Client: My target is a ParB-like nuclease family protein from Solirubrobacter: MFPTGNTHMDAQRAFDKASRAQRRSAIVNRLRRQCAECLRLQVHDTTFRAVRHASGVKEIPLEEISATVEPARARQFDADFRPSGKRTRARWERLWVAEQRGEVIPPISVVRTHAGYAVIDGHHRVSVAKSRGAITIDAVVSAA

My starting nanobody, numbered sequentially along its chain, is: EVQLVESGGGLVQAGGSLRLSCVASGITIKDSSLAWYRQPPGNERDWVATIAGDYLIYADSVKGRFTVSRDNAKNTLYLQMNSLEPEDTATYYCWDDDELIWGQGTLVTVSS

Predicted starting complex, target first:
């Protein structure tokens, strides 16, 4: 789809596209009788350490970001960080517009896990970055 | 309308302390993801610290010197800065990740 020149309409269309992709994957998974739990965003338990430090901002691969430390976020996104439902629309679209305009957007915060990375903060930024076809994202990385 | 207003900046000698405040209005910061950033003169905005849920994350450059806290009754985010160095000279901004807004900034100048 080509941009319309109206950034807000383009953000609405981008959200609709991502939401449709999420729903389509869920339908295909059911029809193929594949693991439904594999489509859900996984929750990583980090309750042992609340205070963390990071050496700075690094660029990390989006495909290695597969979990969240926040159970509420696991209900708002699927395993590919596509929005699951409409609750996230307003914040997602605002972020999409900000990214399109080149606004200064802070890096995400993640914790290193055995399987890759789990998001502490920035779930919508991961979702929007993936929807735009990015392969990496700037992050502040805490050790496990 | 949602606003973040920083205060508490000023001139301080090296080794001194300052506490910055970020007062939020139009939102409740209780469960918000909030952060402090700083922009040294002529440089890019750098991350300082984040508070997200129960997580406190600090840049290594401020480790052991800066502390982030939140007072939910006053709807205020704080940055306690101790053992200040001239390299800490910057305009300090607060950021709300839920609303995607910046405050106006407060200038901190650390003299040698």
């Amino acid at each position: 789809m080509f941009p319309t020149g109206n950034t807000h309409m383009d953000a609405q269309r981008a959200f609709d596209k991502a939401s449709r992709a999420q729903r389509r994957s869920a339908i295909v998974n059911r029809l193929r009788r594949q693991c439904a739990e594999c489509l859900r965003l996984q929750v990583h338990d980090t309750t042992f350490r609340a205070v963390r430090h990071a050496s700075g901002v690094k660029e990390i691969p989006l495909e290695e970001i597969s979990a969240t430390v926040e159970p509420a976020r696991a209900r708002q996104f699927d395993a590919d960080f596509r929005p699951s439902g409409k609750r996230t629309r307003a914040r997602w679209e605002r972020l999409w517009v900000a990214e399109q305009r080149g606004e200064v957007i802070p890096p995400i915060s993640v914790v290193r896990t055995h399987a890759g990375y789990a998001v502490i903060d920035g779930h919508h930024r991961v979702s929007v970055a993936k929807s735009r076809g990015a392969i990496t994202i700037d992050a502040v990385v805490s050790a496990a | 309308e949602v606003q973040l207003v920083e205060s508490g900046g000023g001139l301080v000698q090296a080794g001194g302390s300052l506490r910055l405040s970020c007062v939020a209005s139009g939102i409740t910061i209780k469960d918000s993801s909030l952060a402090w950033y700083r922009q040294p003169p002529g440089n890019e905005r750098d991350w300082v610290a984040t508070i997200a849920g129960d997580y406190l994350i600090y840049a290594d450059s401020v480790k052991g010197r800066f502390t982030v806290s939140r007072d939910n009754a006053k709807n205020t985010l704080y940055l306690q800065m101790n053992s200040l160095e001239p390299e800490d000279t910057a305009t300090y901004y607060c950021w709300d990740d839920d609303e995607l807004i910046w405050g106006q900034g407060t200038l901190v100048t650390v003299s040698s």

How does it sit?

Consultant: Every structure and outcome here is computed, not measured. The binder's CDR2 pairs backbone to backbone with the target's Ala50, Arg52 and Ala54. Its Ser33 and Asp97 meet the target's Asp121, its Asp98 forms salt bridges with the target's Arg73 and Arg91, and its Tyr37, Trp95 and Trp102 gather around the target's Pro106. Each round changes the parent, the best design so far.

Client: What is the expected effect of serine 33 to leucine, leucine 56 to valine and aspartate 97 to methionine?

Consultant: They are expected to diminish binding, so the parent stays. No reliable pose emerges. Leucine cannot make Ser33's hydrogen bond to the target's Asp121, which may contribute.

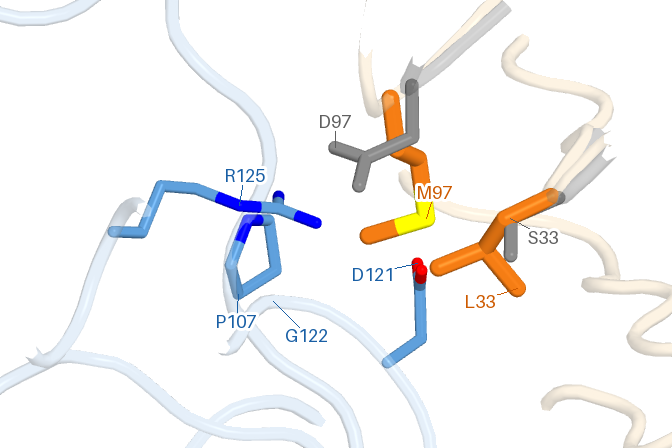
Aspartate 97 to methionine and serine 33 to leucine, overlaid on the parent's pose near Asp121 and Arg125, with old side chains gray, new ones orange and target residues blue. Dashes in these pictures mark polar contacts in a single prediction; the discussion ignores those that don't recur across predictions.

Client: Before I order isoleucine 57 to glutamine, does it hurt binding?

Consultant: Yes, predicted binding suffers. Ile57 rests against the target's Arg52 and Ile120. The variant's placement is uncertain, but a polar amide probably suits that greasy contact poorly.

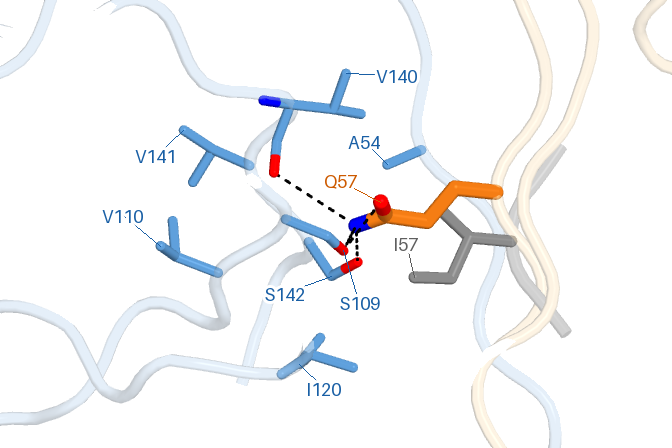
Isoleucine 57 to glutamine, near the target's Ile120 and Val140.

Client: Should I prioritize tyrosine 55 to arginine, leucine 56 to serine and tyrosine 58 to aspartate?

Consultant: No, predicted binding falls, with no dependable pose. The old side chains cover the target's Val51, Val69 and Ile120, so three polar replacements plausibly sacrifice hydrophobic packing.

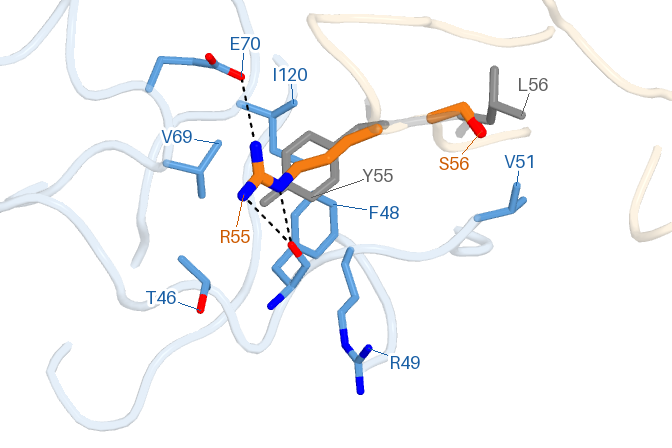
Tyrosine 55 to arginine and leucine 56 to serine, near the target's Val51, Val69 and Ile120.

Client: Say whether leucine 56 to aspartate hurts or helps.

Consultant: It is predicted to hurt. Leu56 touches the target's Val51 and makes backbone hydrogen bonds to Ala50 and Arg52. The variant finds no clear pose; aspartate, charged and poor at forming strands, may unsettle that pairing.

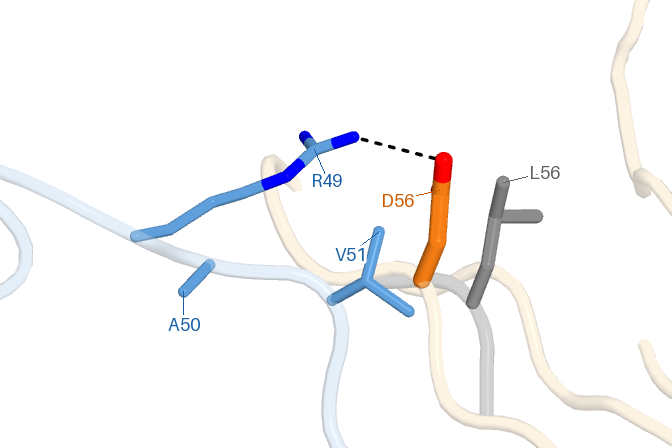
Leucine 56 to aspartate, beside the target's Ala50 and Val51.

Client: Could threonine 50 to valine, alanine 52 to leucine and leucine 56 to phenylalanine give a tighter hold?

Consultant: No, the predicted hold is looser. The binder's Thr50 and Ala52 only graze the target around Asp121. Added bulk might crowd the interface, but without a trustworthy pose the cause stays open.

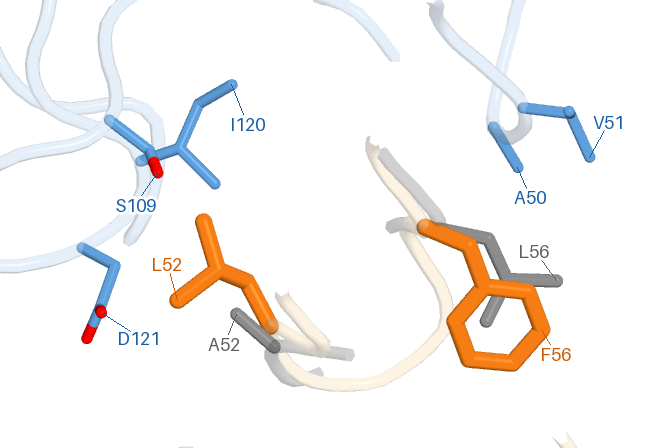
Leucine 56 to phenylalanine and alanine 52 to leucine, overlaid on the parent's pose near the target's Val51, Ile120 and Asp121.

Client: What should I expect from tyrosine 55 to leucine?

Consultant: Weaker predicted binding. Tyr55 hydrogen-bonds to the target's Thr46 and lies against Ala50, Val69 and Ile120. Leucine is hydrophobic too, yet yields no convincing pose, so greasiness alone seems insufficient.

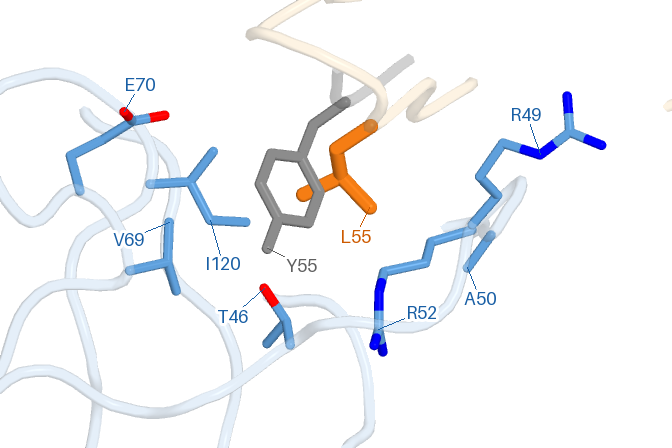
Tyrosine 55 to leucine, near the target's Thr46, Val69 and Ile120.

Client: Would tyrosine 55 to serine, isoleucine 57 to lysine and leucine 100 to glutamine hurt?

Consultant: Yes, binding is expected to suffer, and the pose is unresolved. All three make packing residues polar, including Leu100, which leans on the target's Arg94 and Leu95. The starting design remains the parent.

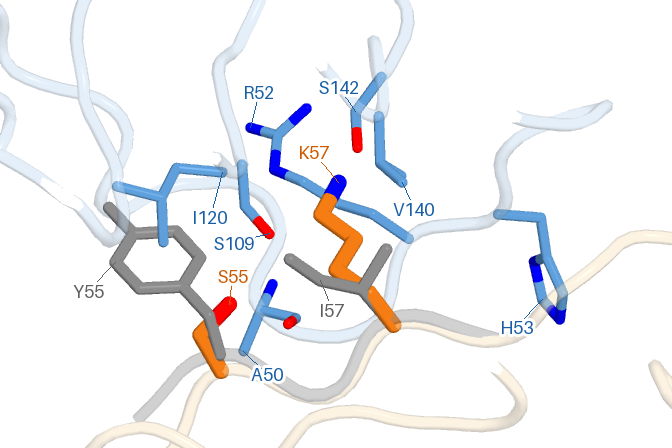
Tyrosine 55 to serine and isoleucine 57 to lysine, overlaid on the parent's pose near the target's Arg52 and Ile120.

Client: Do serine 33 to asparagine, aspartate 54 to glutamate and isoleucine 57 to valine deserve priority?

Consultant: Yes, predicted binding rises, and all three carry forward. Asn33 keeps the hydrogen bond to the target's Asp121, Glu54 still just brushes Ala50, and Val57 retains Arg52 while losing Ile120. These contacts don't explain the gain.

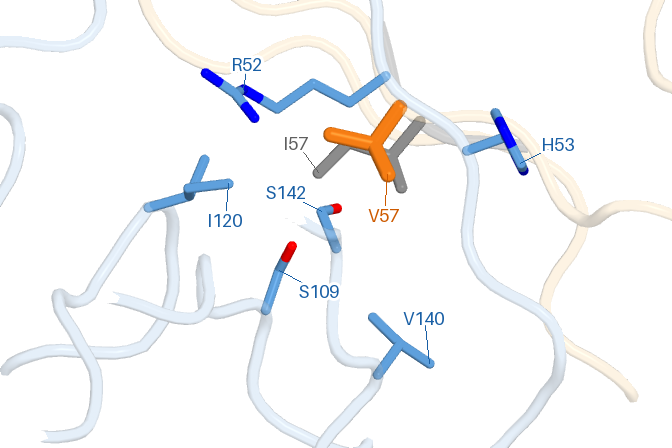
Isoleucine 57 to valine, near the target's Arg52 and Ile120.

Client: Do alanine 52 to proline, tyrosine 55 to lysine and leucine 100 to methionine help or hurt?

Consultant: They hurt badly in the prediction, leaving no reliable pose. The parent's Ala52 and Tyr55 both touch the target's Ile120. Proline may distort the loop, and lysine brings charge to a hydrophobic patch.

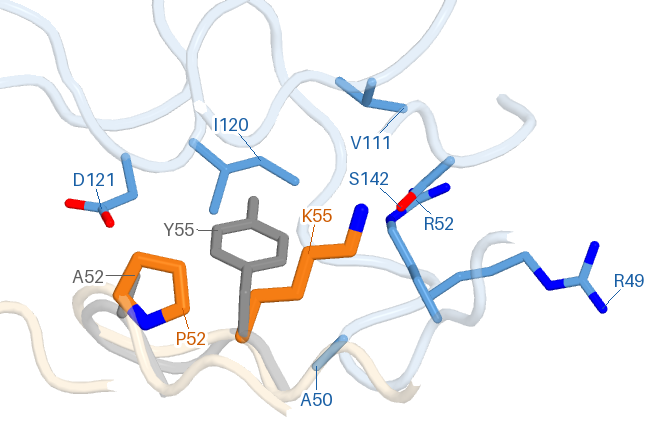
Tyrosine 55 to lysine and alanine 52 to proline, overlaid on the parent's pose near the target's Arg52 and Ile120.

Client: Could serine 32 to asparagine and tyrosine 55 to isoleucine tighten the hold?

Consultant: Yes, a tighter hold is predicted, making this the parent. Position 32 has no lasting target contact either way. Ile55 gives up the target's Thr46 and Ala50 but keeps Val69 and Ile120, so tyrosine's hydrogen bond appears dispensable. Isoleucine's branching may fit better than leucine's, though the parents differ and Asn32 could contribute.

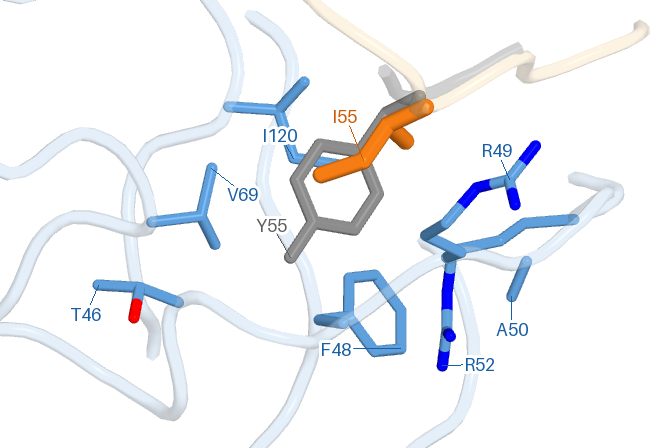
Tyrosine 55 to isoleucine, near the target's Thr46, Val69 and Ile120.

Client: What is the expected effect of asparagine 33 to tyrosine, glutamate 54 to glutamine and aspartate 97 to glutamate?

Consultant: Much weaker predicted binding, with no credible pose. Glu54 has no stable contact to lose, but Asn33 and Asp97 both touch the target's Asp121, where larger side chains may not fit.

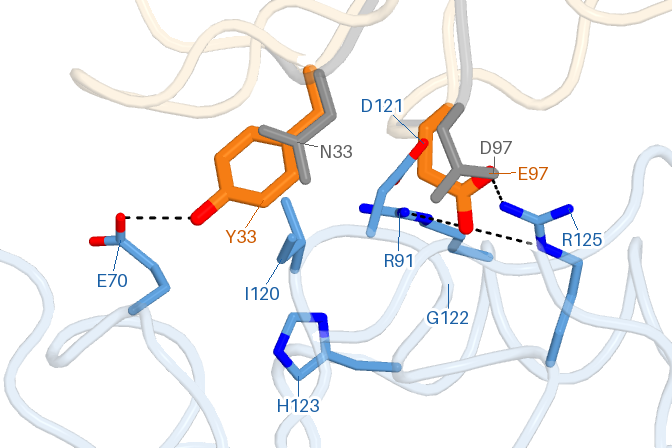
Aspartate 97 to glutamate and asparagine 33 to tyrosine, around the target's Asp121 and Arg125.

Client: Before isoleucine 55 to aspartate goes on my order sheet, does it hurt?

Consultant: Yes, predicted binding suffers severely. The placement is uncertain, but burying a carboxylate against the target's Val69 and Ile120, where isoleucine sits, would likely be costly.

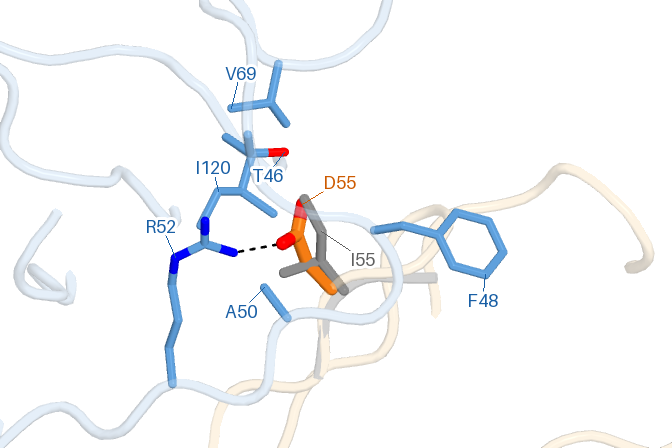
Isoleucine 55 to aspartate, near the target's Val69 and Ile120.

Client: Should I prioritize asparagine 33 to aspartate, aspartate 97 to glutamine and leucine 100 to tyrosine?

Consultant: No, predicted binding falls steeply, and no pose is dependable. Asp33 would replace a hydrogen-bond donor with a negative charge beside the target's Asp121, though the other changes may also matter.

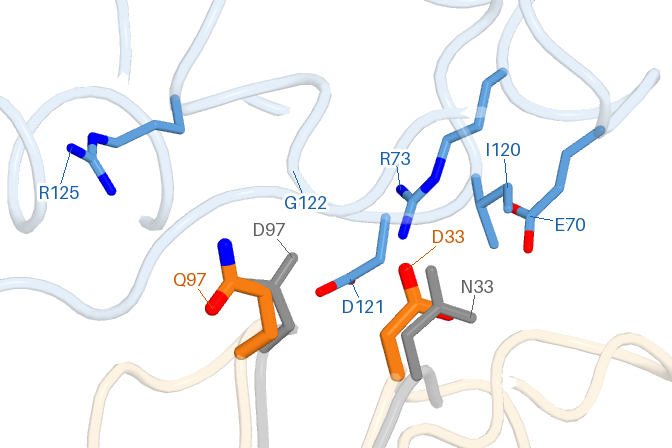
Asparagine 33 to aspartate and aspartate 97 to glutamine, around the target's Asp121 and Arg125.

Client: Say whether leucine 56 to methionine hurts or helps.

Consultant: Neither, by prediction, so leucine stays. Met56 preserves the backbone bonds to the target's Ala50 and Arg52 but loses Val51, while the binder's Ile55 gains contact with Arg52. The pairing seems to matter more than touching Val51.

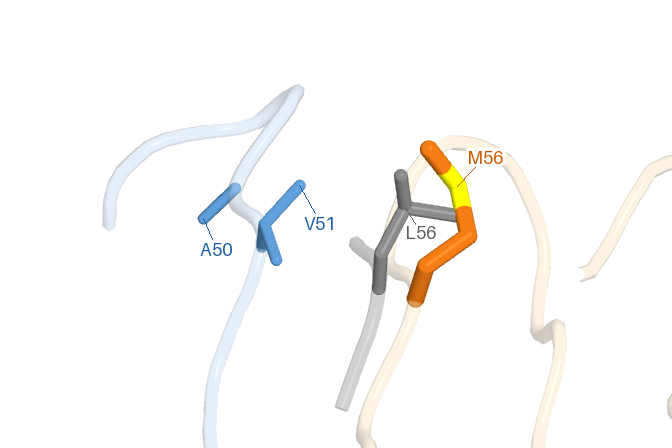
Leucine 56 to methionine, beside the target's Ala50 and Val51.

Client: Could aspartate 97 to serine give a tighter hold?

Consultant: Yes, a far tighter predicted hold, and it joins the parent. Asp97 forms a salt bridge with the target's Arg125 but sits close to the like-charged Asp121. Ser97 loses the bridge and hydrogen-bonds to Asp121 instead. Turning repulsion into a hydrogen bond apparently outweighs that loss.

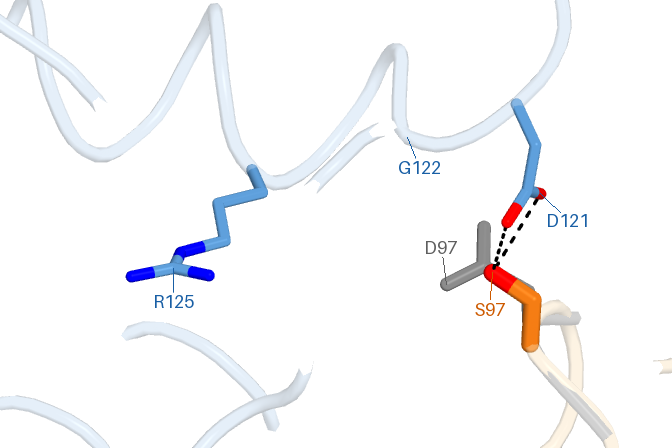
Aspartate 97 to serine, near the target's Asp121 and Arg125.

Client: What should I expect from asparagine 33 to serine, valine 57 to isoleucine and serine 97 to asparagine?

Consultant: Diminished predicted binding, so the parent stands. Ser33 and Asn97 both hydrogen-bond to the target's Asp121, but the bond Asn33 makes to Ile120's backbone in this parent disappears. Ile57 adds contact with the target's His53 and Ile120, while Ile55 loses Val69 and the binder's Asp98 comes near Asp121's like charge. Those losses and that repulsion may outweigh the extra packing.

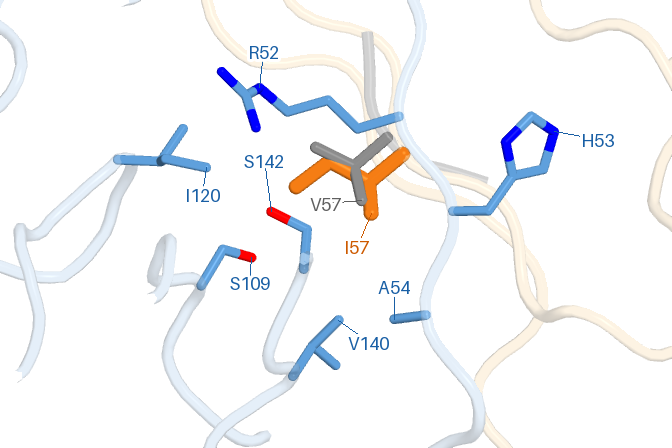
Valine 57 to isoleucine, near the target's Arg52, His53 and Ile120.

Client: Which design is best overall?

Consultant: The one with Asn32, Asn33, Glu54, Ile55, Val57 and Ser97: EVQLVESGGGLVQAGGSLRLSCVASGITIKDNNLAWYRQPPGNERDWVATIAGEILVYADSVKGRFTVSRDNAKNTLYLQMNSLEPEDTATYYCWDSDELIWGQGTLVTVSS

It is predicted to bind far better than the start, with moderate confidence in its interface.

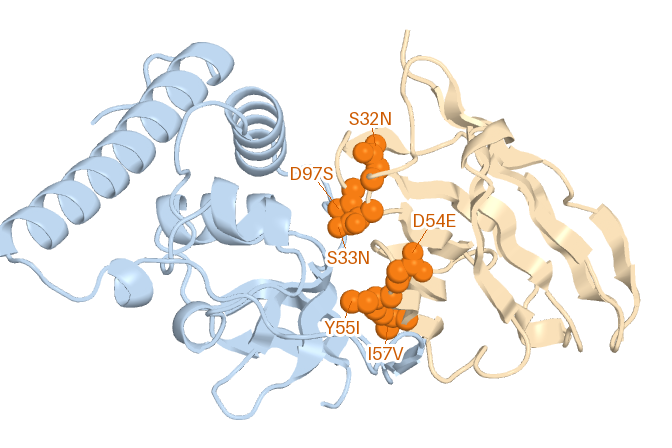
The final complex, with the target pale blue, the binder pale orange and side chains differing from the start as orange spheres.

Client: What does this target want from a binder?

Consultant: The predictions favor compact, neutral hydrogen-bond donors facing the target's Asp121: serine at binder position 97, the clearest single gain, alongside asparagine at 33. They favor isoleucine at 55 against the target's Val69 and Ile120, a small hydrophobic residue at 57, and leucine or methionine at 56, with CDR2's backbone pairing intact.

The binder's Asp98 salt bridges, its Leu100 against the target's Leu95, and its aromatics around the target's Pro106 persist, though none is tested alone. The predictions argue against negative charge beside Asp121, aspartate at 55 or 56, leucine at 55 and glutamine at 57. Bulky residues at 33 or 52 also look unpromising, though only in combination with other changes.